Researcher: The target is a bacterial ferric uptake regulation protein: MQRNTRQRAAICAALDAAGRPLSPAEVLAVAREQVPGLGQATVYRALKSLAEEQAIDTVALPGEAPRYEARRPQHHHHFKCTRCLRVFDVSGCPGGLAALTPPGFALEGHELVLYGRCDACTAAAA

The starting design is a 66-residue minibinder: SRAKKIIKKYADLLKEEDPDEGEGVEAMAENALEGNDFEILEEIAEEDPELRKKMVEELKEALAAA

In silico complex, binder last:
Amino acid sequence: MQRNTRQRAAICAALDAAGRPLSPAEVLAVAREQVPGLGQATVYRALKSLAEEQAIDTVALPGEAPRYEARRPQHHHHFKCTRCLRVFDVSGCPGGLAALTPPGFALEGHELVLYGRCDACTAAAA
Amino acid sequence: SRAKKIIKKYADLLKEEDPDEGEGVEAMAENALEGNDFEILEEIAEEDPELRKKMVEELKEALAAA
């Protein structure tokens, strides 16, 4: 049973509006625009609960605390900016992944994470 | 792991006082360990129940010993 529907709605709205995975700190910053007194522990609890309910997706990058994004049905991947540390969605898949699979193996899935500089950080370096 | 046992110990104590806050602090601590993110640990300790400060002190000791 939800104890505060307004707080959960603000968190979901933050993820929907972002269009990319957000860290809990980023979620808190955006959600506080709608619920100024929103606490950190509340955001972490709500994100964990929403992910367990499969209402949102968890983005697990190696060696990092999880980020979260609005659930969407389309297969997609992620790009992490190594300068500002934000994570972005990448649509589509490269072809040819089956060719990397050893003979006799059946490919059942893949995960891709790209690393580099986002458009803002590339522009700032110019 | 030792850090996970510490989180469980203090999360259970916090949940006795306030289940929602205890779950939230538990989630914060788990995220801190998963990402090796000490800023999250400092954020847990900044709130003023003594139990949270003890939890963070034990976690820092466990992580430093590893």
């Amino acid at each position: 049973m939800q104890r505060n529907t307004r707080q959960r709605a603000a968190i979901c709205a933050a993820l929907d509006a972002a269009g990319r995975p957000l860290s809990p700190a980023e979620v808190l910053a955006v959600a506080r625009e709608q619920v100024p007194g929103l606490g950190q522990a509340t955001v972490y609890r709500a994100l964990k609960s929403l992910a367990e309910e499969q209402a949102i997706d968890t983005v697990a990058l190696p060696g990092e605390a999880p980020r979260y994004e609005a659930r969407r049905p389309q297969h997609h991947h992620h790009f992490k900016c190594t300068r500002c540390l934000r994570v972005f969605d990448v649509s589509g898949c490269p072809g040819g992944l089956a060719a990397l699979t050893p003979p006799g193996f059946a490919l059942e899935g893949h995960e891709l994470v790209l690393y580099g500089r986002c458009d803002a950080c590339t522009a700032a370096a110019a | 792991s030792r850090a996970k046992k510490i989180i469980k110990k203090y999360a259970d104590l916090l949940k006795e006082e306030d289940p929602d806050e205890g779950e939230g602090v538990e989630a914060m601590a788990e995220n801190a360990l998963e990402g090796n993110d000490f800023e999250i640990l400092e954020e847990i300790a900044e709130e003023d129940p003594e139990l949270r400060k003890k939890m963070v002190e034990e976690l820092k000791e466990a992580l430093a010993a590893a």

How does it sit?

Modeller: Mainly through its second helix. Binder Asp20 and Glu23 meet target Arg45, while Ala27, Met28 and Asn31 gather around target Tyr44. Binder Glu30 pairs with target Lys48, Glu34 rests on target Pro66, and Glu43, on the third helix, touches target Gln40. Every structure and outcome here is computed, and none is confirmed by experiment.

Researcher: The first step changes aspartate 20 to glutamate, glutamate 34 to methionine and glutamate 43 to aspartate, where the binder meets target Arg45, Pro66 and Gln40. True or false: predicted binding changes very little.

Modeller: False; it improves, and this becomes the baseline. Glu20 keeps a salt bridge to Arg45 and adds a backbone hydrogen bond, Met34 lies on Pro66, and Asp43 hydrogen-bonds to Gln40. The replacements come together, so none can take the credit.

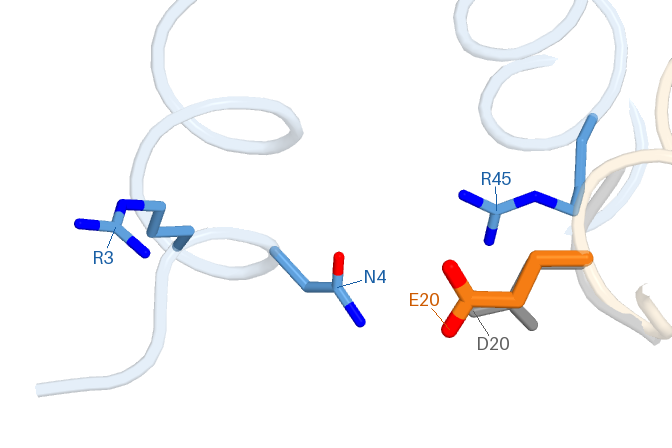
Aspartate 20 to glutamate near target Arg3, Asn4 and Arg45, with the old side chain gray, the new one orange and target residues blue. Here and below, any dashes link polar atoms that lie close in one sampled model; some don't hold up in repeat predictions, and the text doesn't count them.

Researcher: Binder Met28 lies against target Gln40, Ala41 and Tyr44. Is predicted binding impaired by changing methionine 28 to tyrosine?

Modeller: Yes, severely, and no reliable pose emerges. A rigid ring probably cannot fit where flexible methionine does.

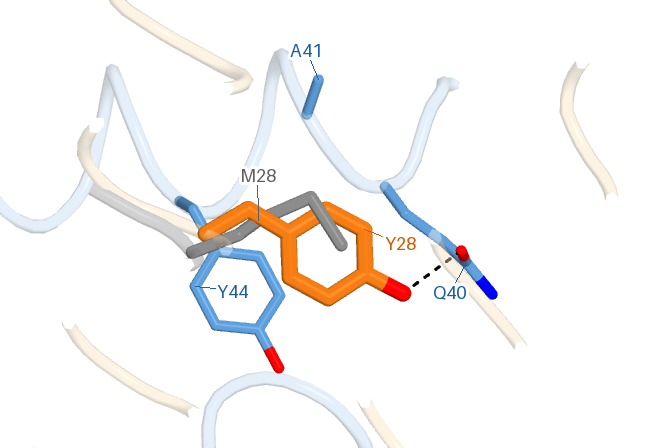
Methionine 28 to tyrosine beside target Gln40, Ala41 and Tyr44.

Researcher: Take glutamate 21 to threonine, glycine 24 to serine and alanine 27 to serine. Glu21 grazes target Ala41, Gly24 grazes Ala41, Tyr44 and Arg45, and Ala27 rests on Tyr44. Is predicted binding increased, decreased or unchanged?

Modeller: Greatly decreased, with the pose uncertain. Hydroxyl groups may be poorly accommodated on this close-fitting face, though no replacement is isolated.

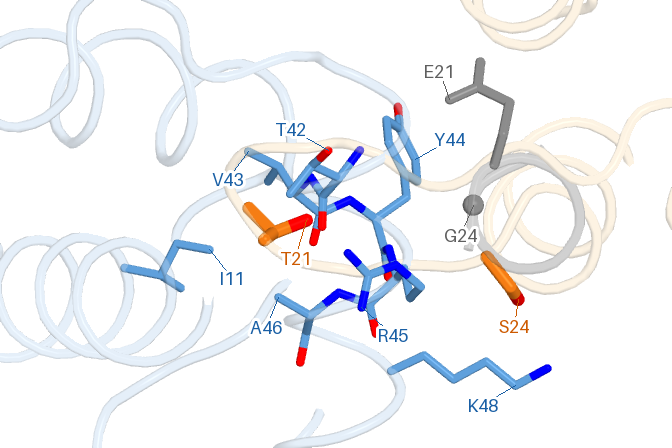
Glutamate 21 to threonine and glycine 24 to serine, overlaid on the earlier pose near target Tyr44 and Arg45.

Researcher: Binder Ile40, on the third helix, only brushes target Tyr44. With isoleucine 40 to methionine, would the modelled complex be more or less stable?

Modeller: Much less stable, with no dependable pose. So light a contact hardly explains that; isoleucine may support the binder's own helix packing.

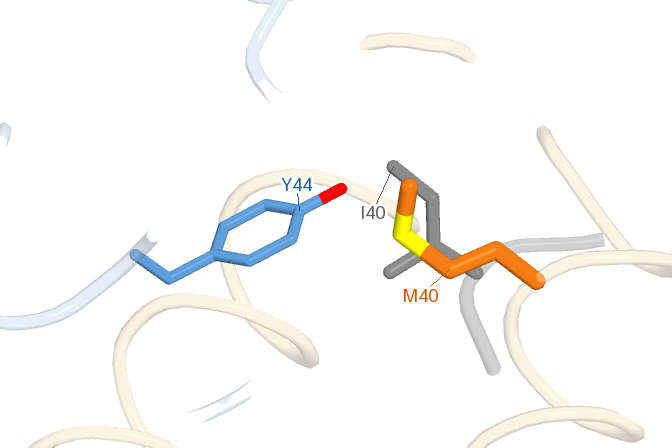
Isoleucine 40 to methionine near target Tyr44.

Researcher: Back to Gly24, which skims target Ala41, Tyr44 and Arg45. Is the glycine 24 to leucine variant predicted to bind more tightly than the baseline?

Modeller: No, far less tightly, and its placement is unresolved. Having no side chain probably lets glycine bring the helix close to the target.

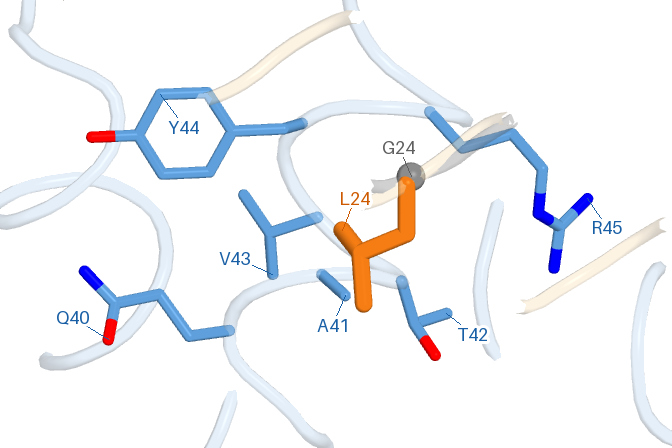
Glycine 24 to leucine, overlaid on the earlier pose near target Ala41, Tyr44 and Arg45.

Researcher: Now leucine 14 to isoleucine, methionine 34 to glutamate and aspartate 43 to glutamate. Leu14 has no lasting target contact, Met34 touches Pro66, and Asp43 bonds to Gln40. True or false: predicted binding barely changes.

Modeller: False; it deteriorates, and the pose is in doubt. Losing the Gln40 bond or disturbing the binder's first helix could each contribute.

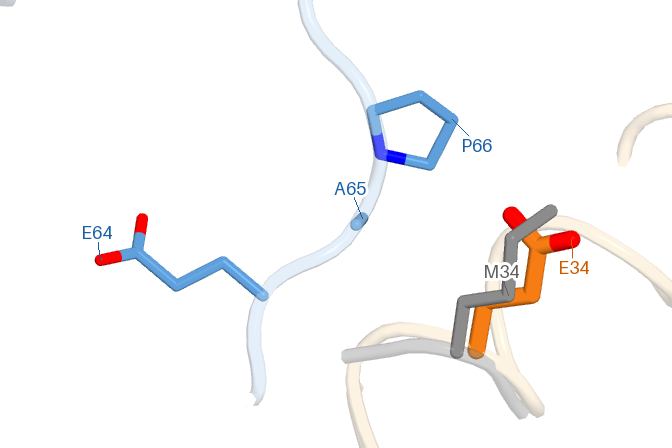
Methionine 34 to glutamate beside target Glu64, Ala65 and Pro66.

Researcher: Methionine 34 to glutamate, on target Pro66, comes again with glutamate 47 to aspartate and valine 56 to phenylalanine, neither in regular target contact. Is modelled binding impaired?

Modeller: Yes. Glu34 only skims the target's Glu64 to Pro66 loop, and binder Asn31 loses Pro66, although Glu20 gains a hydrogen bond to target Asn4. The loop contact seems looser, but the responsible replacement is unclear.

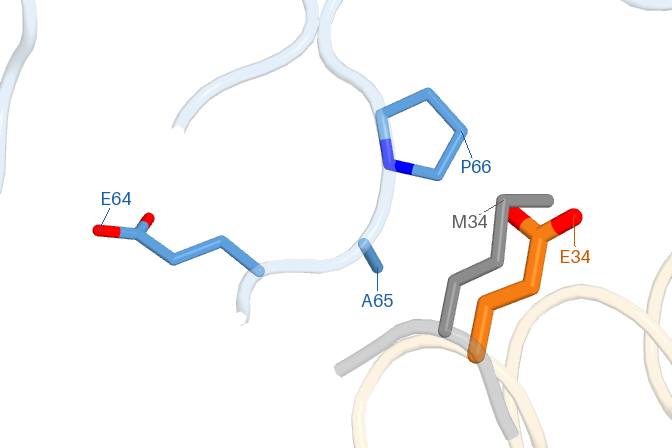
Methionine 34 to glutamate near the target loop of Glu64, Ala65 and Pro66.

Researcher: Binder Glu20 holds target Arg45 by a salt bridge and a backbone hydrogen bond. How would you classify predicted binding after glutamate 20 to aspartate?

Modeller: Essentially unchanged, so Glu20 stays. Aspartate still touches Arg45 without either bond, suggesting that those bonds add little.

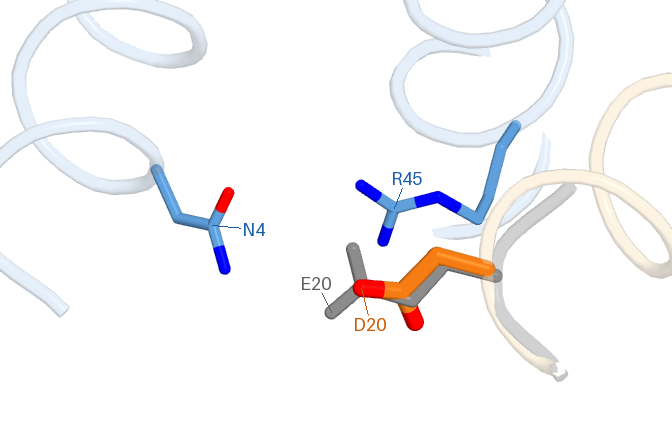
Glutamate 20 to aspartate near target Asn4 and Arg45.

Researcher: Binder Leu33, on the second helix, makes no consistent target contact. Would leucine 33 to isoleucine leave the modelled complex more or less stable?

Modeller: More stable, and it joins the baseline. Ile33 also stays off the target, so contacts don't explain the gain.

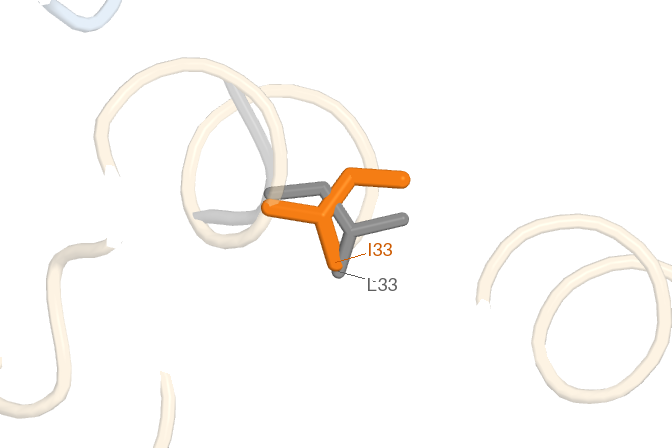
Leucine 33 to isoleucine, with no target residue near enough to draw.

Researcher: Binder Ala27 rests on target Tyr44. Is the alanine 27 to isoleucine variant expected to bind more tightly?

Modeller: Yes, more tightly, and it is kept. Ile27 reaches target Tyr44, Arg45 and Lys48, probably covering the ring and the hydrocarbon stems of both basic residues. The gain comes despite binder Asp43 losing its Gln40 hydrogen bond.

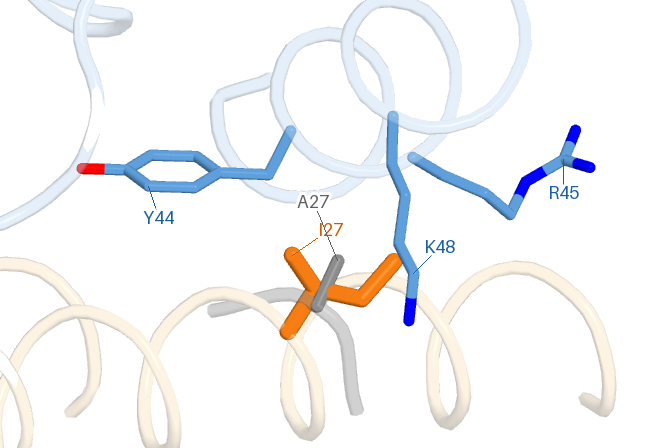
Alanine 27 to isoleucine beside target Tyr44, Arg45 and Lys48.

Researcher: Consider isoleucine 27 to alanine, asparagine 31 to threonine and methionine 34 to glutamate. Ile27 covers that patch, Asn31 touches target Tyr44 and Pro66, and Met34 touches Pro66. True or false: predicted binding hardly moves.

Modeller: False; it falls sharply. Ala27 and Thr31 touch only Tyr44, while Glu34 keeps Pro66. The shorter side chains likely cover too little, even though Asp43 regains its Gln40 bond.

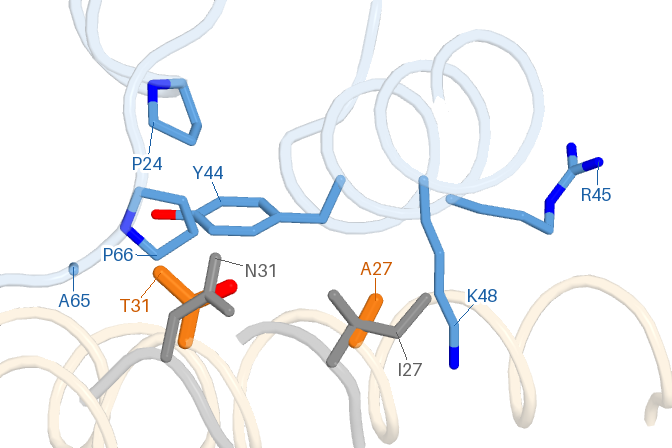
Isoleucine 27 to alanine and asparagine 31 to threonine near target Tyr44, Arg45, Lys48 and Pro66.

Researcher: Binder Gly24, Ile27 and Asn31 all border target Tyr44. Do glycine 24 to leucine, isoleucine 27 to phenylalanine and asparagine 31 to isoleucine impair predicted binding?

Modeller: Yes, badly. All three touch Tyr44, but the pose shifts. Binder Glu20 and Glu23 leave target Arg45, Glu21 pairs with it instead, and Glu23 pairs with Lys48. The added bulk may displace the helix, consistent with Leu24 alone.

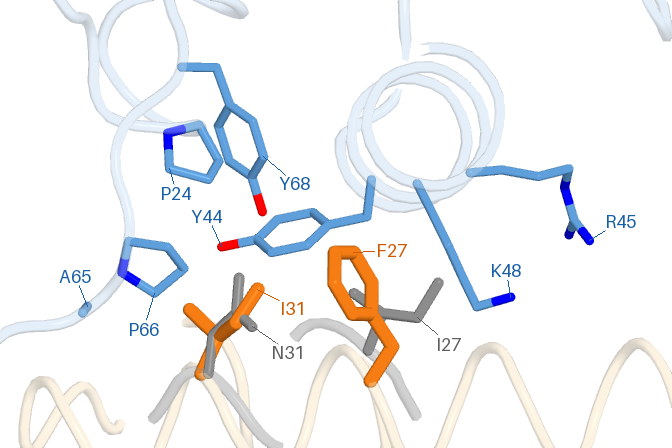
Asparagine 31 to isoleucine and isoleucine 27 to phenylalanine near target Tyr44, Lys48 and Pro66.

Researcher: Next come isoleucine 27 to alanine, asparagine 31 to valine and methionine 34 to glutamate, along the stretch facing target Arg45, Lys48, Tyr44 and Pro66. Is predicted binding increased, decreased or unchanged?

Modeller: Decreased. Val31 keeps Tyr44 and Pro66 and adds target Ala65, and Glu34 stays on Pro66, but Ala27 misses Arg45. Giving up isoleucine plausibly contributes.

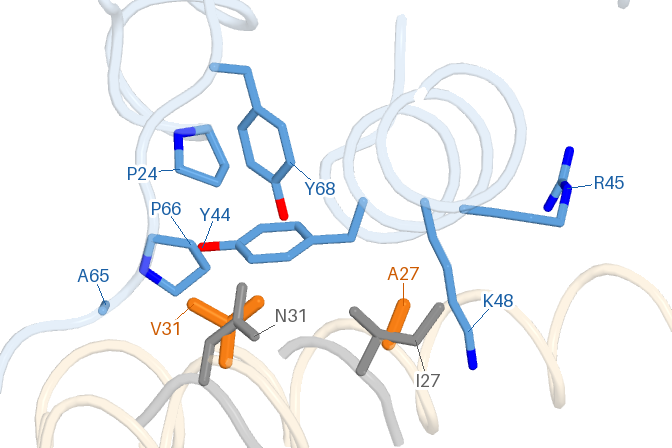
Asparagine 31 to valine and isoleucine 27 to alanine near target Tyr44, Arg45, Ala65 and Pro66.

Researcher: Binder Ile40 now lightly touches target Tyr44 and Ala65. Would isoleucine 40 to threonine make the modelled complex more or less stable?

Modeller: Far less stable. Thr40 brushes only Tyr44, although binder Asn31 and Met34 gain contacts on the target loop. Since methionine also fares poorly, the position seems to need both isoleucine's shape and its nonpolar character.

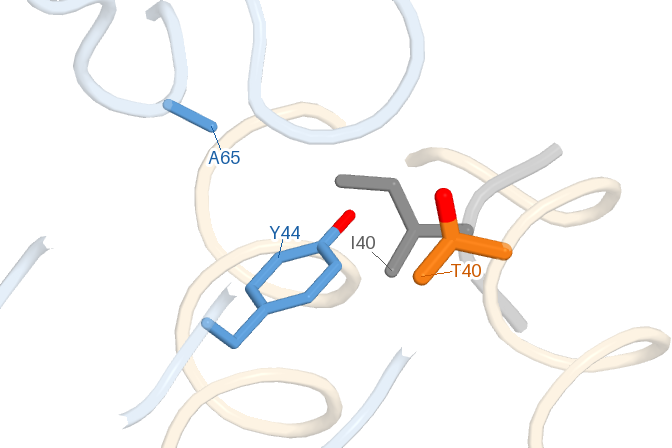
Isoleucine 40 to threonine near target Tyr44 and Ala65.

Researcher: Binder Glu23 touches target Arg45, Ile27 spans Tyr44, Arg45 and Lys48, and Glu30 grazes Lys48. With glutamate 23 to lysine, isoleucine 27 to leucine and glutamate 30 to proline, is tighter binding predicted?

Modeller: No, far weaker, without a trustworthy pose. Lysine may repel Arg45 and proline may break the helix, but their effects can't be separated from leucine's.

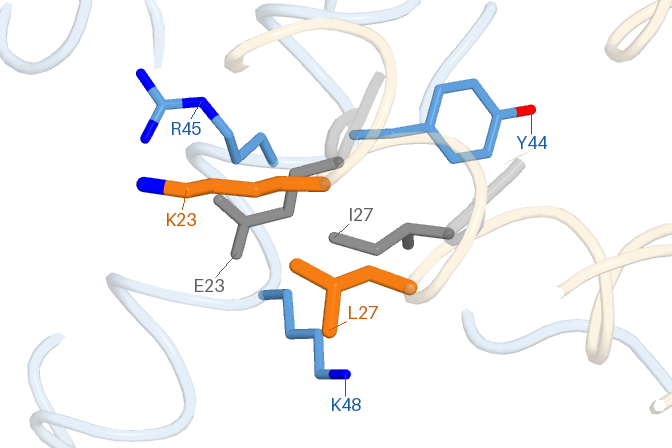
Isoleucine 27 to leucine and glutamate 23 to lysine, overlaid on the earlier pose near target Tyr44, Arg45 and Lys48.

Researcher: Take methionine 34 to glutamate alone, where the binder meets target Pro66. True or false: predicted binding changes very little.

Modeller: True, and Met34 stays. Glutamate also rests on Pro66, so the earlier losses involving this replacement probably owe more to its companions.

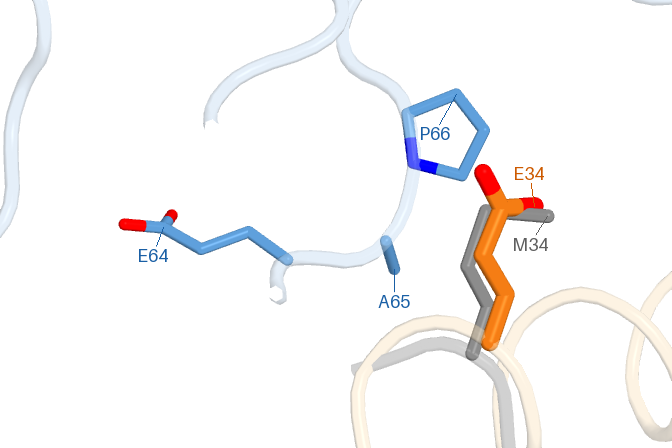
Methionine 34 to glutamate alongside target Glu64, Ala65 and Pro66.

Researcher: Binder Asn31 lies on target Tyr44 and Pro66, while Glu46 and Arg52 lack stable target contacts. Is predicted binding impaired by asparagine 31 to glutamine, glutamate 46 to lysine and arginine 52 to lysine?

Modeller: Not at all; it's enhanced, and all three are kept. Gln31 retains both contacts and hydrogen-bonds to target Tyr68, while the lysines stay clear. Binder Glu47 now touches and hydrogen-bonds to target Gln40, Asp43 trades packing there for a backbone hydrogen bond, and Met28 loses Ala41. Glutamine's longer reach may help, but it isn't isolated.

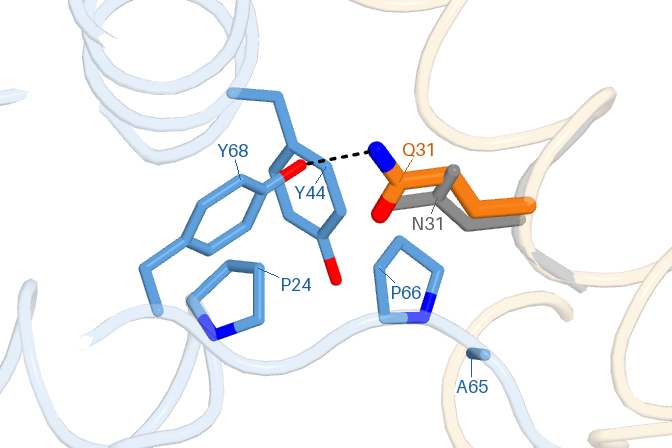
Asparagine 31 to glutamine beside target Tyr44, Pro66 and Tyr68.

Researcher: Which design is best overall?

Modeller: That one, predicted to bind far better than the start, with a confidently modelled interface. It carries Glu20, Ile27, Gln31, Ile33, Met34, Asp43, Lys46 and Lys52: SRAKKIIKKYADLLKEEDPEEGEGVEIMAEQAIMGNDFEILEDIAKEDPELKKKMVEELKEALAAA

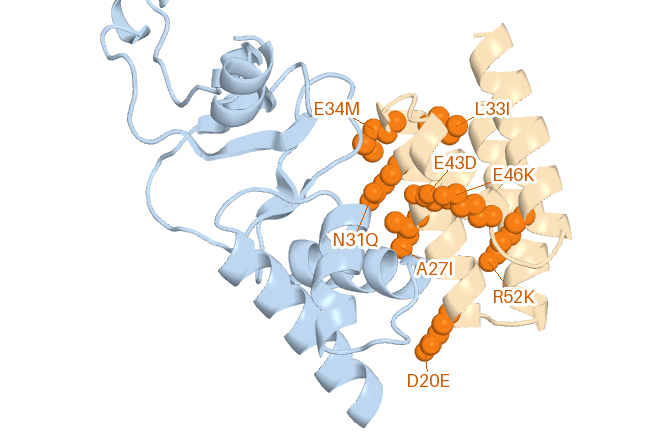
The final complex, with the target pale blue, the binder pale orange and side chains that differ from the start as orange spheres.

Researcher: What does this target want from a binder?

Modeller: The predictions favor a helix lying close against target Tyr44, with glycine at binder position 24, branched nonpolar isoleucine at 27 and flexible methionine at 28. Acidic residues at 20 and 23 face target Arg45, glutamine at 31 reaches Pro66 and Tyr68, and Asp43 and Glu47 hydrogen-bond to Gln40. Isoleucine is preferred at 33 and 40 despite little or no target contact, while 34 accepts methionine or glutamate. They disfavor bulk at 24, tyrosine at 28 and shrinking 27, and, less certainly, positive charge facing Arg45 or proline within the binding helix.